The target is the probable transcription termination protein NusA from Halococcus morrhuae: MRVTLSDTALRHIALFEDVTGASAVDCLVDDDRVCFLVATGEMSDAIGPDGTTVEQVEERLDKRVSLVENADTAELFVANALAPAVVHNVTISENASTVAYAEVDRADTGVAIGRDGETIETARRLAERQFDIDDIELA

The starting antibody Fv, with each chain numbered sequentially, is: VH: EVQLVQSGAEVKKPGSSVKVSCKASGGTFSRYAIGWVRQAPGQGLEWMGGIIPILGRADYAQKFQGRVTITADESTTTAYMELSGLTSDDTAVYYCARDYYGSGFDYWGQGTTVTVSS VL: EIVLTQSPDFQSVTPKEKVTITCRASQRIGSYLHWYQQKPDQPPKLLIKYASESISGVPSRFSGSGSGTDFTLTINGLEAEDAGTYYCHQSYSLPWTFGPGTKVDIK

Here is the predicted structure of the unmutated complex.
Amino acid sequence: MRVTLSDTALRHIALFEDVTGASAVDCLVDDDRVCFLVATGEMSDAIGPDGTTVEQVEERLDKRVSLVENADTAELFVANALAPAVVHNVTISENASTVAYAEVDRADTGVAIGRDGETIETARRLAERQFDIDDIELA
Amino acid sequence: EVQLVQSGAEVKKPGSSVKVSCKASGGTFSRYAIGWVRQAPGQGLEWMGGIIPILGRADYAQKFQGRVTITADESTTTAYMELSGLTSDDTAVYYCARDYYGSGFDYWGQGTTVTVSS
Amino acid sequence: EIVLTQSPDFQSVTPKEKVTITCRASQRIGSYLHWYQQKPDQPPKLLIKYASESISGVPSRFSGSGSGTDFTLTINGLEAEDAGTYYCHQSYSLPWTFGPGTKVDIK
Repeated sequence: MRVTLSDTALRHIALFEDVTGASAVDCLVDDDRVCFLVATGEMSDAIGPDGTTVEQVEERLDKRVSLVENADTAELFVANALAPAVVHNVTISENASTVAYAEVDRADTGVAIGRDGETIETARRLAERQFDIDDIELA
Repeated sequence: EVQLVQSGAEVKKPGSSVKVSCKASGGTFSRYAIGWVRQAPGQGLEWMGGIIPILGRADYAQKFQGRVTITADESTTTAYMELSGLTSDDTAVYYCARDYYGSGFDYWGQGTTVTVSS
Repeated sequence: EIVLTQSPDFQSVTPKEKVTITCRASQRIGSYLHWYQQKPDQPPKLLIKYASESISGVPSRFSGSGSGTDFTLTINGLEAEDAGTYYCHQSYSLPWTFGPGTKVDIK
């Protein structure tokens, strides 16, 4: 693992992997929700039929759960973190800071941001942890 | 404490333009959208458009496309709405309001009354 | 463009009674719906965000429910100060739109 995980994050990952059979490579823990960064190609195992497997994780954690699929490149990673919003392109700018510019379909801006900014803030946190990206801007 | 203060009331002739300012204080400016909502006398709320200052790009309701320009100046934490080609149908109270990524307009300006009369 | 409709257009309600206002979206918008109260000569005030989330400083008698296309604002025990017009607002997709409003008067 490339990031430091807290004791709480490690316990949540263990529970997630036990329930779903999928692997998590990172975990963000908040008071009312948890986000798992799921190994590439394992999202269907994590979700389960009609979402029943991820619902079991939610019940055991007593928290809302969101899932982001991991990716090998920063560009694909940012696009995955903003799913299900349609992302047309991602450009990484490395000047004084590293910023990802995500071209999101205009109709999907609200989806990319998510409730109270949860999706965009989660995407920013994961991108910073995994790729040292300082910010994500919707273009 | 977040506060939005708008420029004062205006009386305009048909065919002219109006530019309303909205000064934000007490919070982060660049990441919050400033939306513009108007209300004609006795009517409901009508979203005109908005801007997220850090993106520098404004979005407009189709009804106002081509007549409205929304801008932001990060150095003064002020947003502006300019409406051109005014008619009597544009007589309304114009509000600016702050939004965080579609979470609802949590802080509103006091409103700017624009009266278009011949 | 997402059209919001509200029902009823107008209610006259006895104090302490329950007020129910509905908002319907022309397509599914998840929970991206917000409720506002507007008193005469005042700007709107946010009451409920994301269909059901409370706002600090808003009395607990205000609550919201629903998801998808059908949403409800409830005032459980109407107070005299609650007279005004209530609007729903969607932030699911641009252009953002408001419902036409529901006027609530005290009987």

All structures and outcomes described here are computed predictions, not measurements, and may not reflect real binding.

The first mutant combines heavy Gly50 to His in CDR-H2 with light Glu53 to Gln in CDR-L2. It scores as poorly as the starting design. Neither antibody can be placed on the target with confidence, so there are no reliable contacts to compare. The starting design remains the parent, the sequence on which further mutations are made.

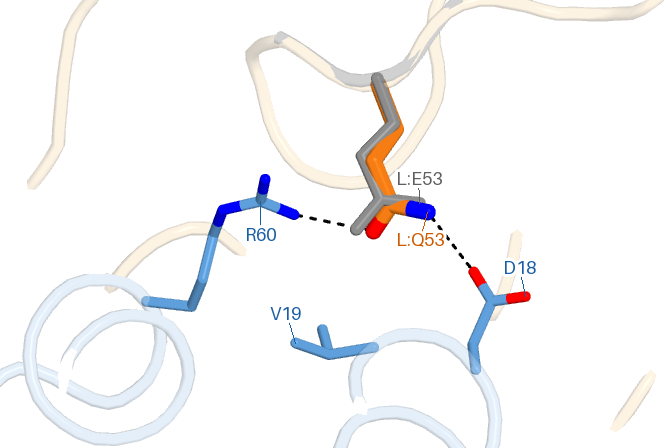
Light Glu53 to Gln, with the old binder laid onto the new pose, showing the old side chain in gray, the new one in orange and target Asp18, Val19 and Arg60 in blue. The close-ups each come from a single predicted structure, whose polar contacts are dashed; the discussion ignores those that don't recur across predictions.

Light Glu53 to Tyr, made alone, scores above the parent. It exchanges a negative charge for a neutral aromatic ring, which may offer more surface for packing. The binding pose is still uncertain, however, so no particular contact can be credited. Light Tyr53 is carried forward.

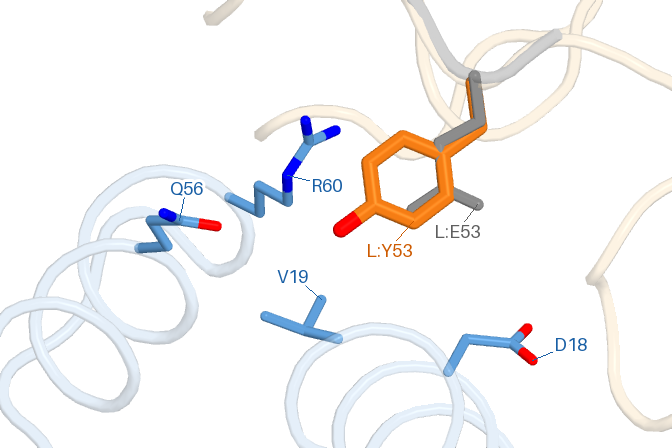
Light Glu53 to Tyr, with the old binder laid onto the new pose, beside target Asp18, Val19, Gln56 and Arg60.

Heavy Arg57 to Tyr in CDR-H2, together with light Tyr53 to Gln, is predicted to be damaging. Without a dependable pose, contacts cannot explain why. Giving up the newly gained light tyrosine is a plausible cause, but so is removing the heavy chain's positive charge. The parent is kept.

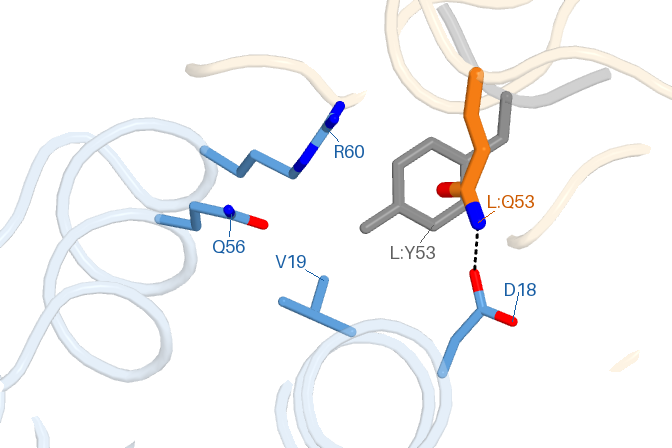
Light Tyr53 to Gln, shown with target Asp18, Val19, Gln56 and Arg60.

Pairing heavy Gly35 to His in CDR-H1 with light Tyr53 to Gln gives a mutant that is inferior by the score. The pose remains unresolved. Two setbacks now share the loss of light Tyr53, which suggests that the ring matters in this parent, although neither mutant isolates it. Both mutations are dropped.

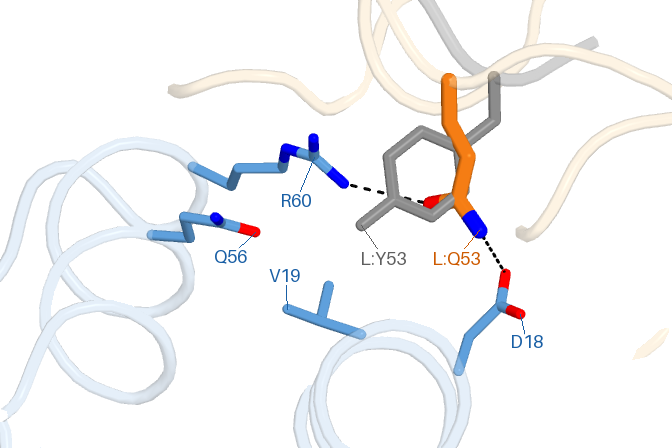
Target Asp18, Val19, Gln56 and Arg60 around the light Tyr53 to Gln mutation.

The next mutant carries heavy Asp59 to Arg in CDR-H2, light Ser52 to Asp in CDR-L2 and light Trp96 to Tyr in CDR-L3. It is predicted to bind far more tightly and becomes the parent. A well-defined pose now emerges. Heavy Arg59 lies against target Asp7 and forms a salt bridge with it, light Asp52 forms another with target Arg60, and light Tyr96 rests against target Arg11.

Charge matching is a likely explanation: in this pose the old heavy Asp59 would face another acid, whereas both new charges meet their opposites. The three mutations arrive together, so their separate shares are unknown.

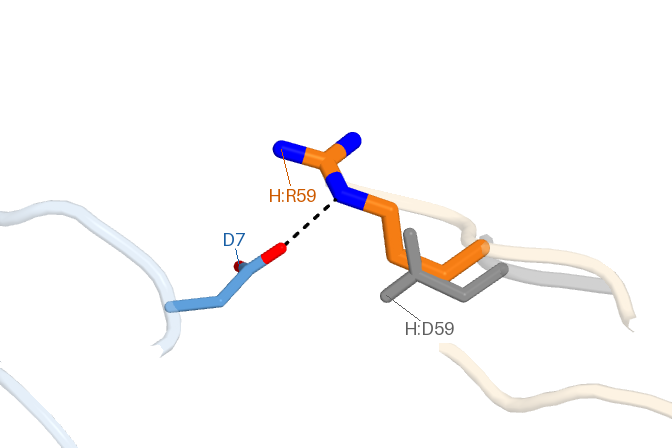
Heavy Asp59 to Arg, shown with target Asp7.

On its own, heavy Ala33 to Asn in CDR-H1 scores below the parent. Neither side chain makes a consistent contact with the target, and heavy Tyr101 even gains packing against target Ala14, so the contacts do not account for the decline. Heavy Ala33 stays.

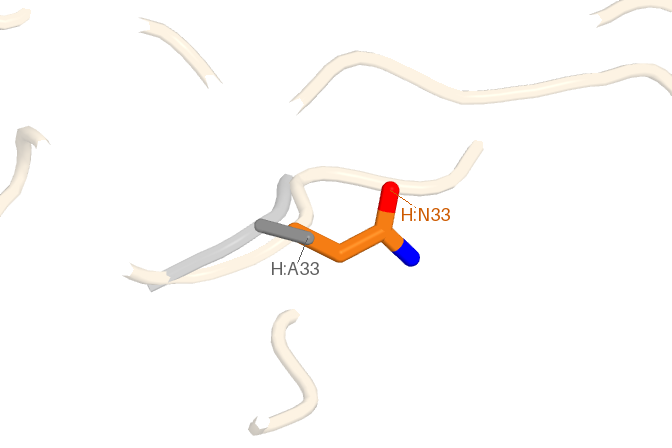
Heavy Ala33 to Asn, with no target residue close enough to be drawn.

Heavy Gly27 to Tyr in CDR-H1, combined with light Tyr53 to Gln, is predicted to be tolerated, scoring about level with the parent. Heavy position 27 does not engage the target in either form. Light Tyr53 lies against target Asp18, Val19 and Arg60 and hydrogen bonds to Gln56, while the glutamine replaces all of this with a hydrogen bond to Asp18. Elsewhere, heavy Leu55 meets target Met1 and heavy Tyr101 meets target Ala14. These gains may offset the lost ring, or the ring may matter less in a better anchored antibody. The parent is unchanged.

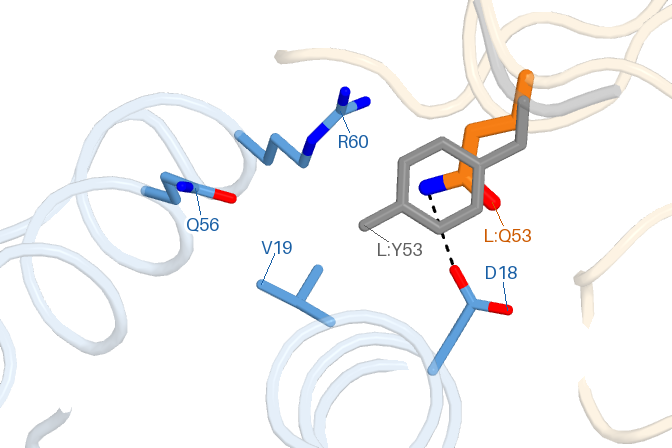
Light Tyr53 to Gln beside target Asp18, Val19, Gln56 and Arg60.

With heavy Ala58 to Thr in CDR-H2 and heavy Asp99 to Glu in CDR-H3, the antibody scores about the same. Neither position has a lasting contact with the target before or after, so the slightly larger side chains seem to have nothing to gain. Neither is adopted.

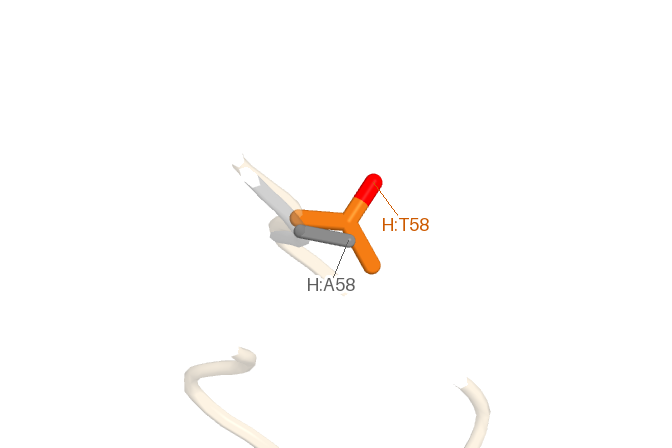
Heavy Ala58 to Thr, with no target residue near enough to show.

A mutant joining heavy Asp99 to Glu, light Tyr53 to Lys and light Leu94 to Thr in CDR-L3 is probably inferior by the score. Heavy Glu99 again finds no partner. Light Lys53 keeps the packing against target Asp18 and adds a salt bridge to it, but gives up the tyrosine's other contacts and puts a positive charge near target Arg60. Light Leu94 had rested against target Asp7, whereas the smaller threonine only grazes target Arg11. Either trade could be costly, even though heavy Tyr101 gains packing against that arginine. The parent stands.

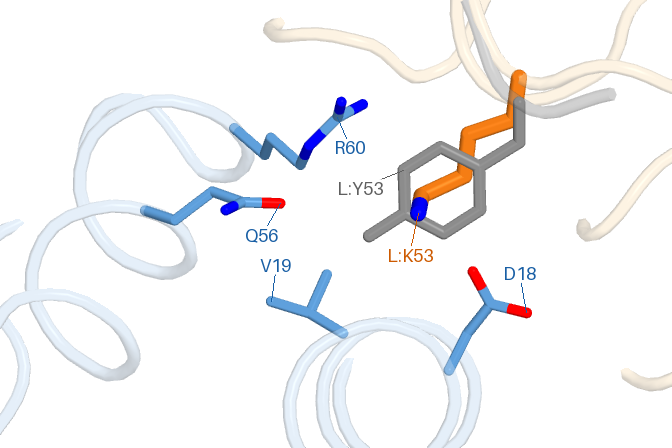
Light Tyr53 to Lys, shown with target Asp18, Val19, Gln56 and Arg60.

Heavy Gly50 to Tyr, light Tyr53 to Lys and light Ser93 to Glu in CDR-L3 are together predicted to be advantageous. Where glycine had no side chain to offer, heavy Tyr50 reaches target Asp7 with a hydrogen bond. Light Lys53 again trades broad packing for a salt bridge to target Asp18, close to the like charge of Arg60. Light Glu93, like the serine before it, only brushes target Arg11.

Since the same lysine appears in the previous mutant, the new bond from heavy Tyr50 is an appealing explanation, though it is not tested alone. All three mutations pass into the new parent.

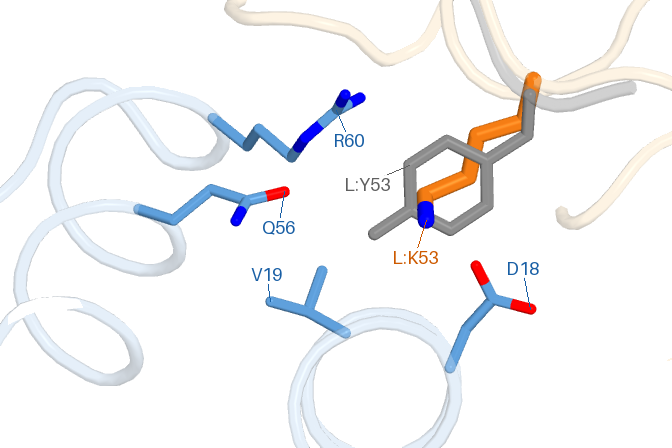
Target Asp18, Val19, Gln56 and Arg60 around the light Tyr53 to Lys mutation.

Heavy Ala33 to Asn with light His89 to Gln in CDR-L3 leaves predicted binding about unchanged. Neither site holds a contact with the target in either form, though light Arg28 gains packing against target Asp62. The earlier cost of heavy Asn33 does not show here, perhaps because the parent or the accompanying mutation differs. The mutant is set aside.

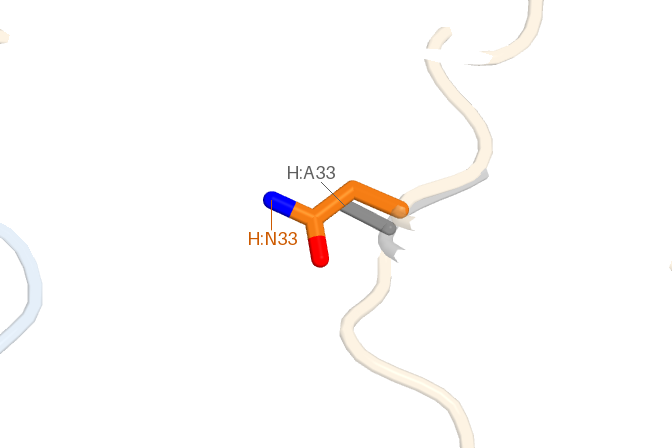
The heavy Ala33 to Asn site, with no target residue within drawing range.

Light Ser31 to Asp in CDR-L1, paired with light Lys53 to Leu, gives a mutant predicted to bind far more weakly. Light Asp31 keeps the serine's packing and backbone-to-backbone hydrogen bond with target Arg60 and adds a salt bridge to it. Light Leu53 also settles against that arginine, abandoning target Asp18. Light Tyr32 loses its hydrogen bond to the backbone of target Arg11, while new ones link the heavy Ile54 backbone to target Arg2 and light Tyr50 to the backbone of target Leu15.

Leucine cannot offer target Asp18 a polar partner, and light Asp31 may crowd negative charge around an arginine already paired with light Asp52. Either could outweigh the added bonds. The parent is retained.

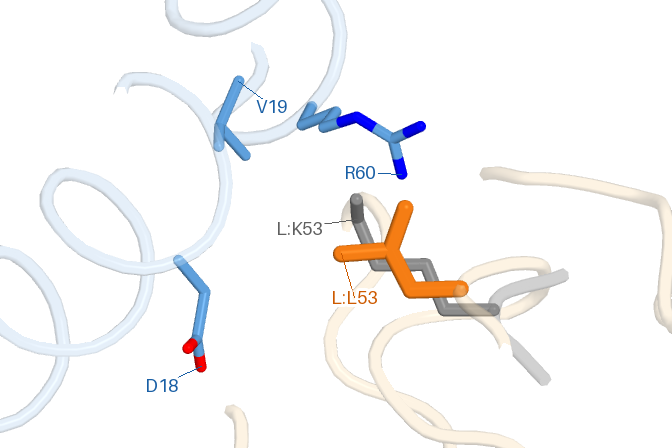
Light Lys53 to Leu, shown with target Asp18, Val19 and Arg60.

The combination of heavy Ala33 to Asn, light Lys53 to Gln and light Glu93 to Asp scores roughly level with the parent. Heavy position 33 still has no stable contact. Light Gln53 replaces the lysine's packing and salt bridge at target Asp18 with a hydrogen bond and removes the like charge near Arg60, plausibly an even trade. Light Asp93 forms a salt bridge with target Arg11, which the glutamate hardly touched, yet the mutant gains nothing overall and is not carried forward.

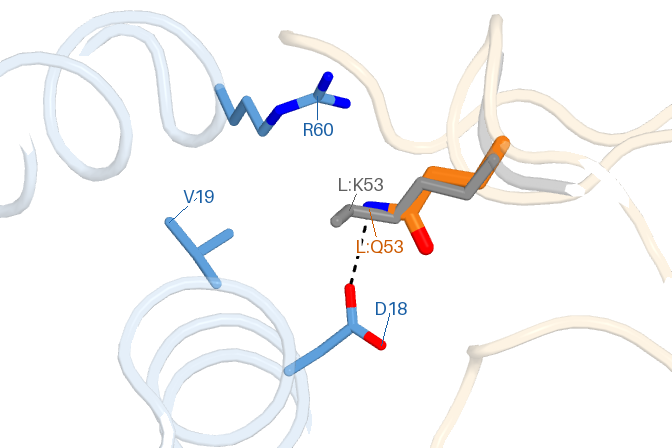
Light Lys53 to Gln beside target Asp18, Val19 and Arg60.

Heavy Ala58 to Thr and heavy Asp99 to Glu, now made on the current parent, are predicted to be tolerated without benefit. Both positions still lack a steady partner. Heavy Tyr101 picks up packing against target Arg11, and light Tyr50 a hydrogen bond to the backbone of target Leu15, with no apparent net effect. The parent stays.

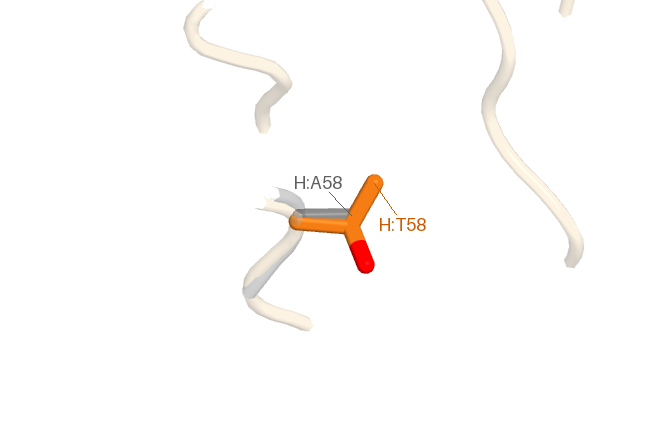
The heavy Ala58 to Thr site, with no target residue close enough to appear.

A mutant with light Lys53 to Gln, light His89 to Gln and light Leu94 to Thr scores on a par with the parent. Light Gln53 again swaps the salt bridge to target Asp18 for a hydrogen bond, and light position 89 remains uninvolved. Light Thr94 loses the leucine's packing against target Asp7 and only skims Arg11, which suggests that this packing is dispensable here. None of the three is kept.

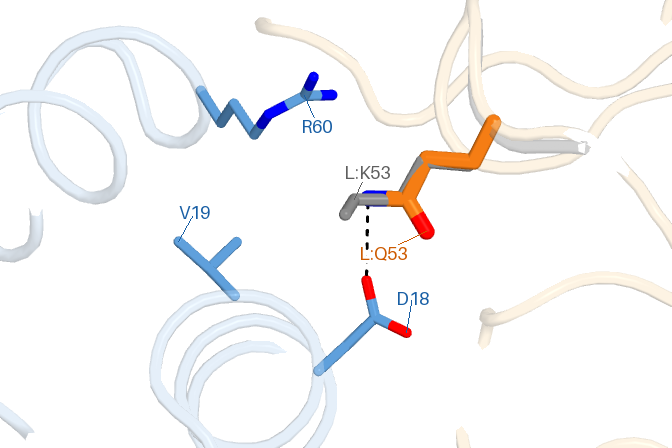
Target Asp18, Val19 and Arg60 around the light Lys53 to Gln mutation.

The best design overall carries heavy Gly50 to Tyr and Asp59 to Arg, with light Ser52 to Asp, Glu53 to Lys, Ser93 to Glu and Trp96 to Tyr. It scores far above the start and has a confidently predicted interface.

Its sequence is: VH: EVQLVQSGAEVKKPGSSVKVSCKASGGTFSRYAIGWVRQAPGQGLEWMGYIIPILGRARYAQKFQGRVTITADESTTTAYMELSGLTSDDTAVYYCARDYYGSGFDYWGQGTTVTVSS VL: EIVLTQSPDFQSVTPKEKVTITCRASQRIGSYLHWYQQKPDQPPKLLIKYADKSISGVPSRFSGSGSGTDFTLTINGLEAEDAGTYYCHQSYELPYTFGPGTKVDIK

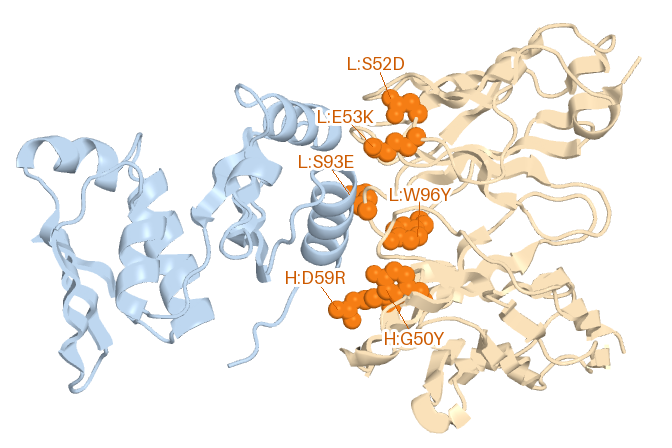
The whole final complex, with the target in pale blue, the binder in pale orange and the side chains that differ from the start as orange spheres.

The predictions favor a binder that matches the charges on this largely helical surface. Target Asp7 suits positive charges and hydrogen bond donors, supplied by heavy Arg57, Arg59 and Tyr50. Target Arg60 pairs with an acid, light Asp52, and is also held by light Ser31 and the backbone of light Tyr50. Target Asp18 takes light Lys49 and Lys53, and target Asp62 takes light Arg28.

Between these charges, tyrosines provide much of the modelled packing. Light Tyr32 covers target Arg11, His12, Leu15 and Leu61, and light Tyr50 covers target Leu15 and Asp18. Light Tyr96 meets target Arg11, which also bonds to the backbones of light Ser91 and Tyr92. Heavy Tyr100 reaches target Ala14 and Glu17, and heavy Tyr101 reaches target Leu10.

At light position 53, tyrosine is preferred to the original glutamate, and once the pose is established, lysine or glutamine can serve as a polar partner for target Asp18. The clearest thing to avoid is light Leu53 combined with light Asp31. The predictions also give no reason to mutate heavy positions 27, 33, 58 and 99 or light position 89, where the side chains tried never steadily engage the target.